The starting design was a 71-residue minibinder whose three helices and one loop lay against a mostly helical site on a DUF3703 domain-containing protein.

Target sequence: MPPALLEAFTAEMAAARAPGPVAQRWRAAERAHILSQPWPWPHARTHGVMLRLALRDRDVRETVGQLVRLAVAAPGSAAGKYPDGNTGRTRAGLTTPMPIPDDLAALLREAGVALRP

Starting binder: SSPEEKLLAGALAVVEDMDAGDGKPSEPGRRFQRLVPDVLDEEKAAAGDAPDDFDGLDEEAIARKVLRRLA

In silico complex, binder last:
């Protein structure tokens, strides 16, 4: 993972793990997921964080969805099969490309990650 | 306990094993960590799958099968 992406990813993961409003923690986890999808282990780690958030919420459907995503994340990244901009939430769908926030898109492009429009 | 409660407890064991970082999964975590992959393998085999195709996965059906196995 390139240094600038690693710095941003690490900050978002820390924010997702820190105590705080549930919506802000999920937003941070979603942003970390968007940045990390090309890399197998960082990608899988975001689903570990999301699984923890789902458990805190006692959300059965999100918990199952995160277990599925945890199982497929590293193989998907290694094969280059991941939907650009996907937030990693169960509601997003497993394979659904999504618009990438402008600040994250800039970071990804500067790091040399190919993006679909 | 209900299948939903078993799911949440098993998933907590998985998360705690990940946090431990020493590569020694707990017994509950070991049993539970195969549950979802086993259901995924069954769904792919039943679908006559394309090797790389998660597009056809029915996550609702997977969730129902997971909960049924915990019943």
């Amino acid at each position: 993972m390139p240094p600038a992406l690693l710095e941003a990813f690490t900050a978002e993961m820390a924010a997702a793990r820190a105590p705080g409003p549930v919506a802000q923690r999920w937003r941070a986890a979603e942003r970390a997921h968007i940045l990390s999808q090309p890399w197998p282990w960082p990608h899988a780690r975001t689903h570990g964080v999301m699984l923890r958030l789902a458990l805190r919420d006692r959300d059965v459907r999100e918990t199952v969805g995160q277990l599925v995503r945890l199982a497929v994340a590293a193989p998907g990244s290694a094969a280059g099969k991941y939907p650009d901009g996907n937030t990693g939430r169960t509601r997003a769908g497993l394979t659904t490309p999504m618009p990438i926030p402008d600040d994250l898109a800039a970071l990804l492009r500067e790091a040399g990650v190919a993006l679909r429009p | 306990s209900s299948p939903e409660e078993k799911l949440l407890a098993g998933a907590l064991a998985v998360v705690e094993d990940m946090d431990a970082g020493d590569g020694k999964p707990s017994e509950p975590g070991r049993r539970f960590q195969r549950l979802v992959p086993d259901v995924l393998d069954e769904e792919k085999a039943a679908a006559g799958d394309a090797p790389d195709d998660f597009d056809g996965l029915d996550e609702e059906a997977i969730a129902r099968k997971v909960l049924r196995r915990l019943a």

Helix 1 ran along target residues including Leu51, Leu55 and Val60, helix 2 met the target's Leu67 and Val68, and helix 3 faced its Arg61, Val64 and Arg69. All structures here, and every gain, loss or lack of change, were computed rather than measured. Each mutant was compared with the template, meaning the best design up to that point.

## Mutant 1: Ala11→Asn and Met18→Asn

In helix 1, Ala11 rested on the target's Leu55, and Met18 on its Gly48 and Leu70. The mutant was predicted to bind far worse and could not be placed reliably. Polar amides probably suited these greasy spots poorly, though neither mutation was tested alone.

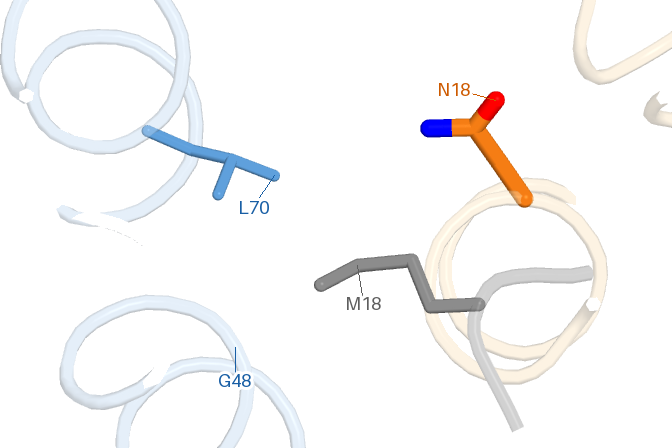
Met18→Asn laid onto the template's pose, with the old side chain gray, the new one orange, and target Gly48 and Leu70 blue. Dashes in these pictures mark polar contacts in a single prediction; a bond that most other predictions lack is treated as absent in the text.

## Mutant 2: Ala11→Ile and Glu60→Ser

This pair enlarged the alanine beside target Leu55 and removed helix 3's salt bridge to target Arg61. The modelled interaction got much weaker, with no dependable binding geometry. Crowding, the lost charge or both could have been responsible.

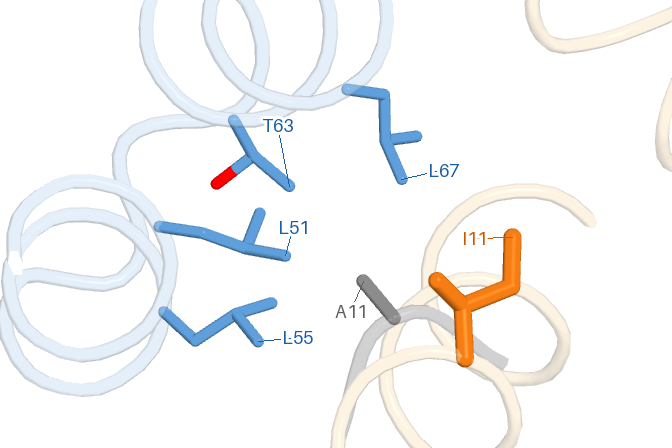
Ala11→Ile among target Leu51, Leu55, Thr63 and Leu67.

## Mutant 3: Gln33→Met

Gln33, in helix 2, had no consistent partner on the target. With methionine there, predicted binding was far worse. The binder's placement became uncertain, and the contacts did not explain why.

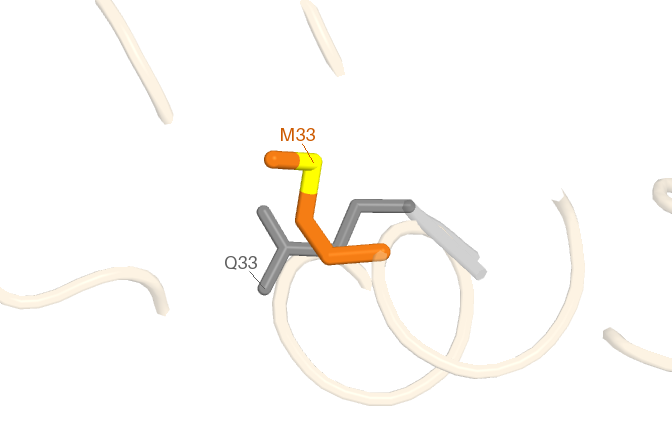
Gln33→Met overlaid on the template's pose, with no target residue near enough to draw.

## Mutant 4: Phe54→Asp

From the binder's loop, Phe54 leaned on the target's Val72 and Leu94. Aspartate weakened the modelled interaction greatly and left the pose in doubt. A small, charged group was presumably a poor substitute for a ring covering hydrophobic side chains.

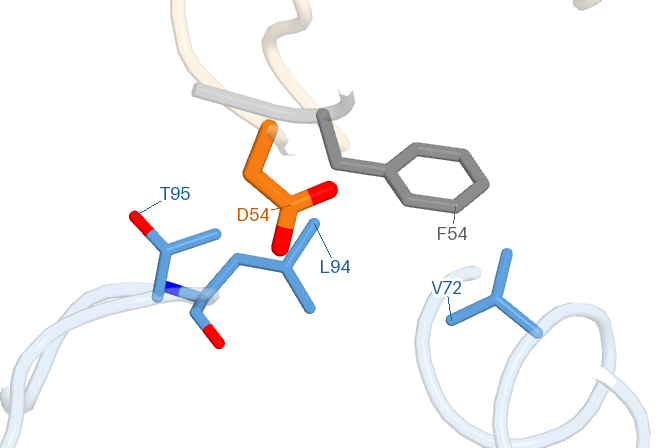
Phe54→Asp on the template's pose, near target Val72, Leu94 and Thr95.

## Mutant 5: Val15→Thr and Glu60→Lys

Val15 in helix 1 touched target Leu51, Arg52 and Leu55, while the binder's Glu60 paired with target Arg61. This combination was predicted to bind much worse, and no convincing complex emerged. Threonine put a hydroxyl into a largely nonpolar contact and lysine could have repelled the arginine, but their effects were not separated.

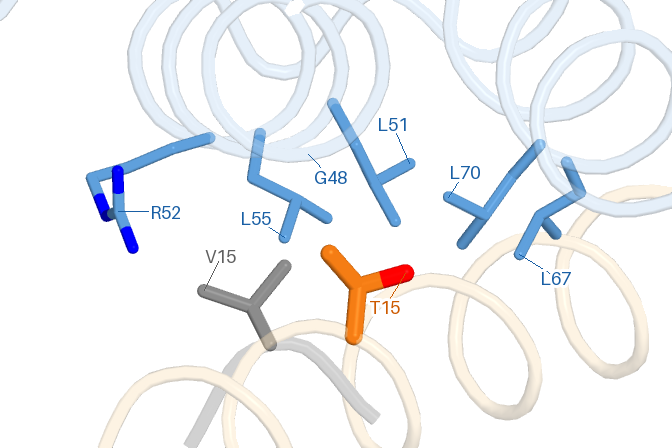
Val15→Thr on the template's pose, with target Gly48, Leu51, Arg52, Leu55, Leu67 and Leu70.

## Mutant 6: Leu40→Met

Leu40 in helix 2 only grazed the target's Val68, Ala71 and Val72. The modelled interaction got stronger with methionine, which settled against target Val68. Its unbranched, flexible chain probably reached a surface that leucine could not quite cover. Met40 was carried forward.

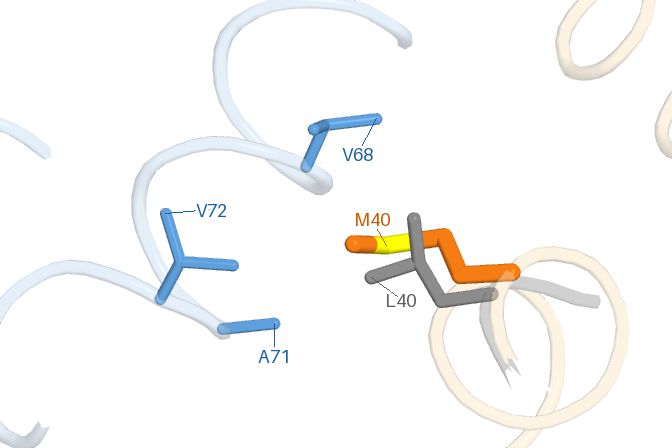
Leu40→Met beside target Val68, Ala71 and Val72.

## Mutant 7: Gln33→Met

On the Met40 template, the binder's Gln33 still lacked a lasting target contact. Methionine was again predicted to bind far worse. It found no regular partner either, so it may have added exposed hydrophobic surface for no return, though that hardly explained so large a loss.

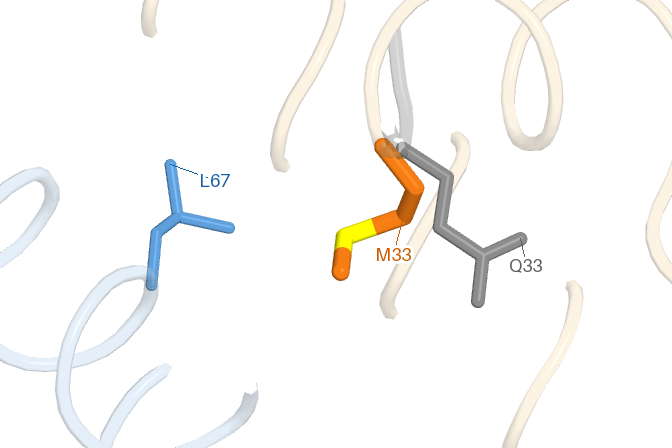
Gln33→Met near target Leu67.

## Mutant 8: Val36→Asp

Val36 seated helix 2 on the target's Leu67 and Val68. The mutation left the modelled interaction much weaker and the binder's position unresolved. Burying a carboxylate there would likely have meant stripping away its water with no countercharge to compensate.

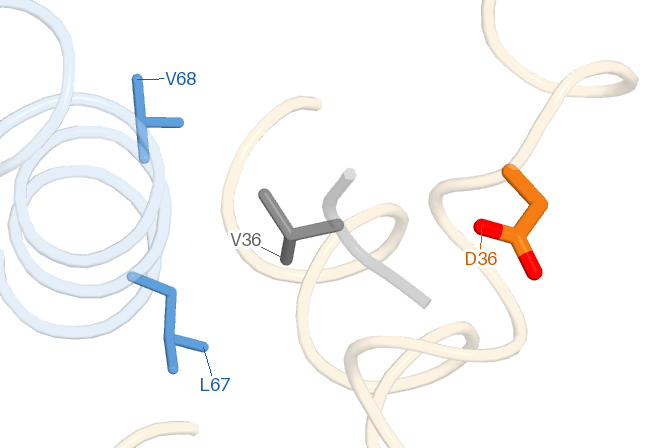
Val36→Asp on the template's pose, against target Leu67 and Val68.

## Mutant 9: Asp19→Pro and Glu59→Gln

Both binder acids formed salt bridges, Asp19 with target Arg52 and Glu59 with target Arg69. Predicted binding was far worse, without a trustworthy pose. Two charges disappeared together, and proline may also have distorted helix 1, so the blame could not be assigned.

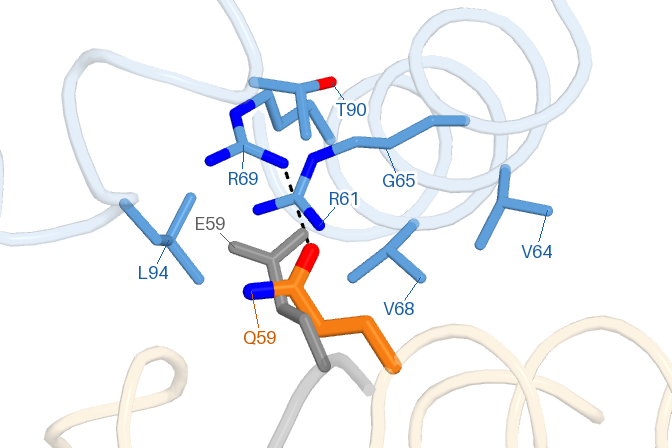
Glu59→Gln with nearby target residues including Arg61, Val68 and Arg69.

## Mutant 10: Glu59→Arg

Here the helix 3 partner of target Arg69 was changed alone. The mutant was predicted to bind much worse, and its docking was uncertain. Swapping an attractive pair for neighbouring positive charges was the likely cause.

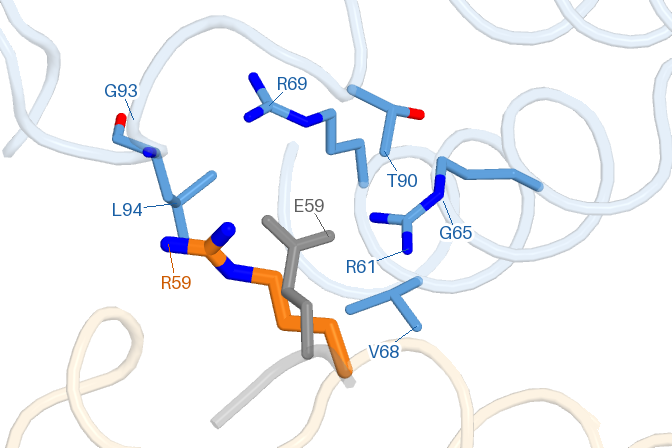
Glu59→Arg amid target residues including Arg61, Arg69, Thr90 and Leu94.

## Mutant 11: Phe32→Met

Phe32 in helix 2 lay against the target's Leu67. Methionine made the modelled interaction much stronger. It kept that contact, and the binder's Val14 gained one with target Leu51. A slimmer, more adaptable side chain may have let helix 1 sit closer. Met32 joined Met40 in the template.

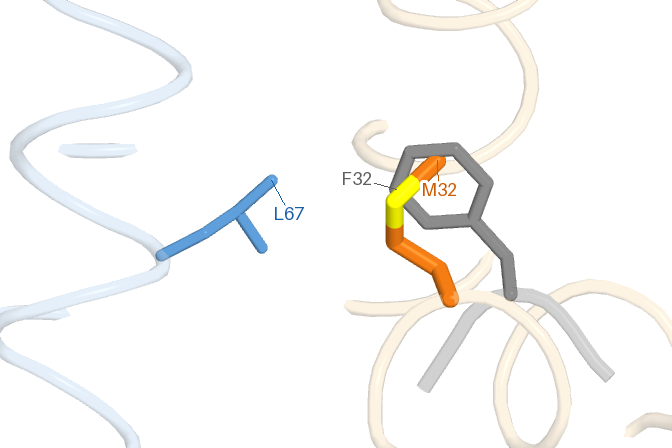
Phe32→Met against target Leu67.

## Mutant 12: Leu7→Pro

Leu7 in helix 1 nestled among the target's Val60, Thr63 and Val64. With proline, the binder was predicted to bind far worse and had no well-defined placement. Proline offers less hydrophobic bulk and lacks the backbone hydrogen-bond donor a helix uses, so both packing and fold probably suffered.

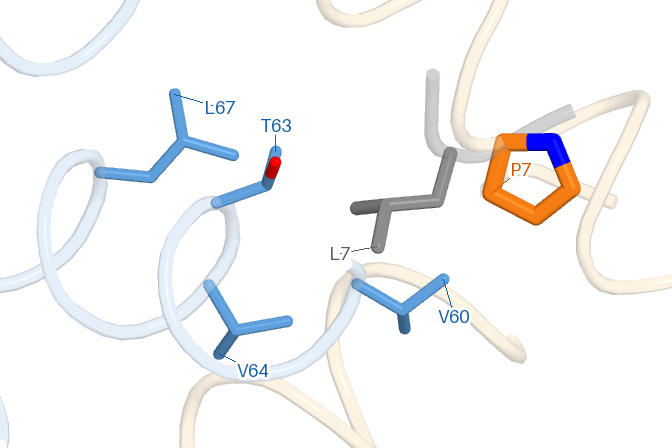
Leu7→Pro on the template's pose, with target Val60, Thr63, Val64 and Leu67.

## Mutant 13: Glu59→Gly

This mutation deleted the side chain that bridged to target Arg69. The modelled interaction weakened sharply. Glycine held no stable contact, and the binder's Phe54 lost touch with target Val72. Since every replacement of Glu59 came with a loss, the acid itself seemed important, although glycine may also have loosened helix 3.

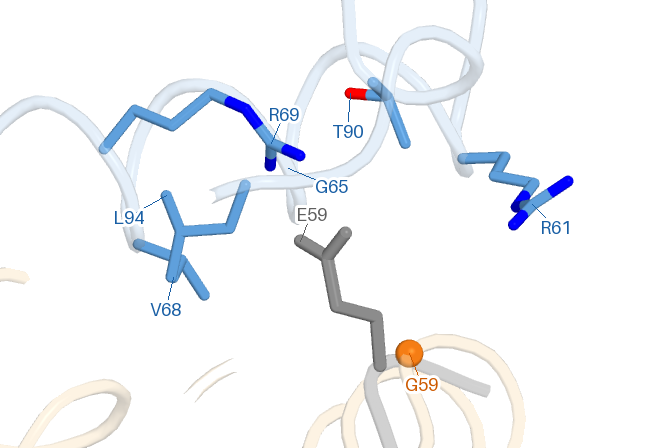
Glu59→Gly with target residues including Arg61, Val68, Arg69 and Leu94.

## Mutant 14: Ile62→Trp

Ile62 in helix 3 made only glancing contact with target Val64 and Val68. Predicted binding became much worse. Tryptophan did engage Val68, but the contact between binder Phe54 and target Val72 was lost, suggesting that the large ring disturbed the loop's fit.

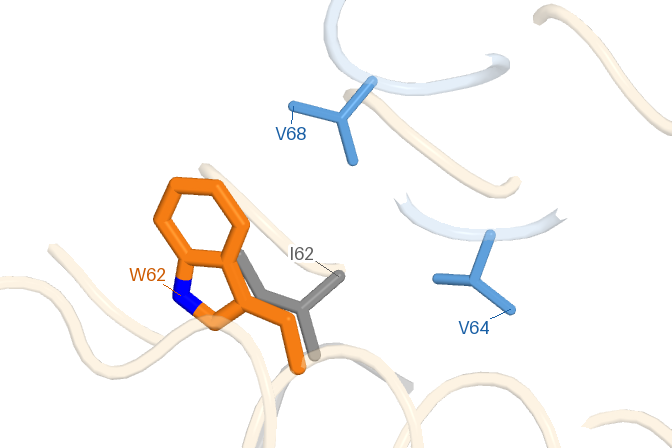
Ile62→Trp beside target Val64 and Val68.

## Mutant 15: Asp19→Glu and Gln33→Met

The binder's Asp19 paired with target Arg52, and in this template Gln33 just brushed target Leu70. The double mutant was predicted to bind better. Glu19 preserved the salt bridge, while Met33 lay on the target's Leu70 and Ala71.

Gln33→Met had twice fared badly alone, but both times with Phe32 next door. Met32 may have shifted helix 2 enough to give it a partner, or the longer Glu19 may have supplied the benefit. Neither mutation could be credited separately, and both were kept.

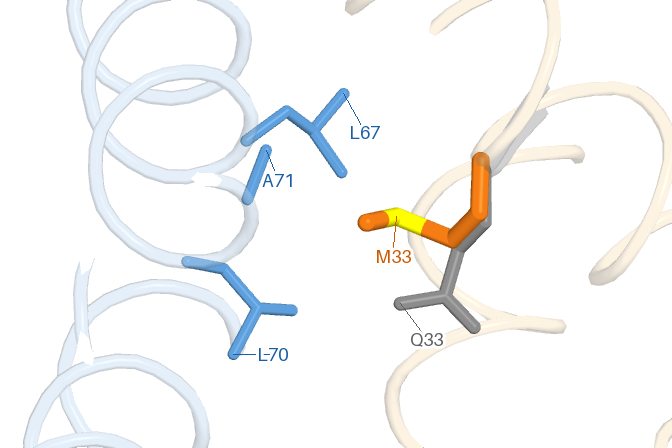
Gln33→Met with target Leu67, Leu70 and Ala71.

## Mutant 16: Ala63→Tyr

Ala63 in helix 3 touched the target's Val64. Tyrosine left the modelled interaction essentially unchanged. It also reached target Val60 and Arg61, and binder Leu8 and Val15 picked up target Val60 and Leu55, respectively. However, binder Asp55 lost its hydrogen bond to target Thr95, and binder Glu60 its packing against Arg61. The gains and losses apparently cancelled, and the template kept alanine.

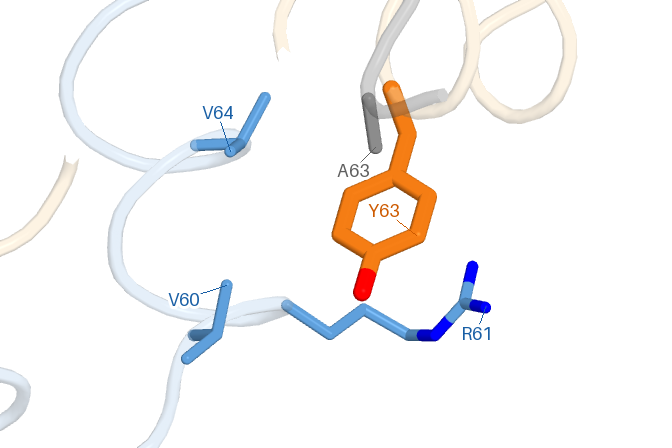
Ala63→Tyr near target Val60, Arg61 and Val64.

## Mutant 17: Ala11→Leu

The helix 1 alanine facing target Leu55 was now mutated alone. Leucine was predicted to bind far worse, and no reliable arrangement was found. Together with the asparagine and isoleucine mutants, this suggested a space too tight for a larger side chain, even a hydrophobic one.

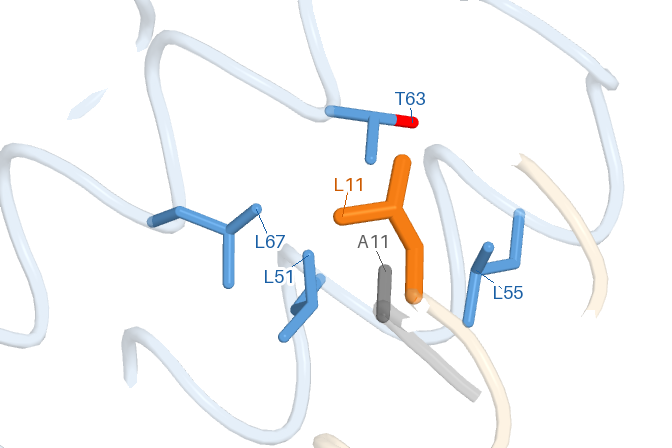
Ala11→Leu on the template's pose, among target Leu51, Leu55, Thr63 and Leu67.

## The best design and what the predictions favored

Mutant 15 was the best overall. It carried Asp19→Glu, Phe32→Met, Gln33→Met and Leu40→Met, had a confidently modelled interface, and was predicted to bind far better than the starting design.

Final binder: SSPEEKLLAGALAVVEDMEAGDGKPSEPGRRMMRLVPDVMDEEKAAAGDAPDDFDGLDEEAIARKVLRRLA

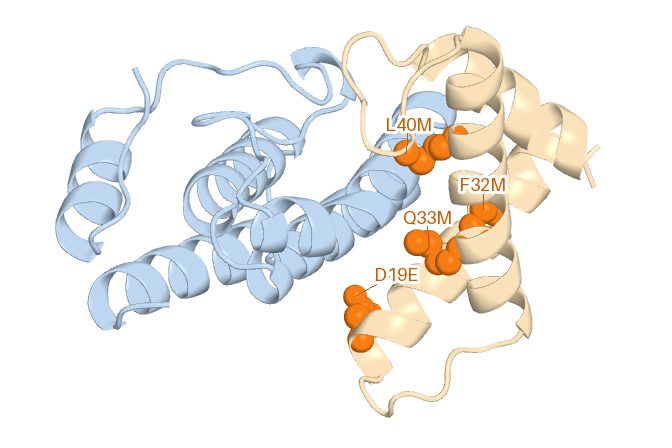
The final complex, with the target pale blue, the binder pale orange, and side chains that differ from the start as orange spheres.

The predictions favored a closely fitted hydrophobic face over the target's helices. On helix 1, that meant leucine at 7 and a small alanine at 11, with nonpolar Val15 and Met18 supported less directly by double mutants. On helix 2, it meant valine at 36 and flexible methionines at 32 and 40, covering target Leu67 and Val68. Methionine at 33 was favored only alongside Glu19 and Met32. In the loop, Phe54 covered target Val72 and Leu94.

Around that face, the favored designs kept acids at binder positions 19, 59 and 60, opposite target Arg52, Arg69 and Arg61, with the clearest evidence at 59. The predictions argued against removing or reversing those charges, putting polar groups into the hydrophobic contacts, placing proline or glycine at helical interface positions, and adding bulk at 11 or 62.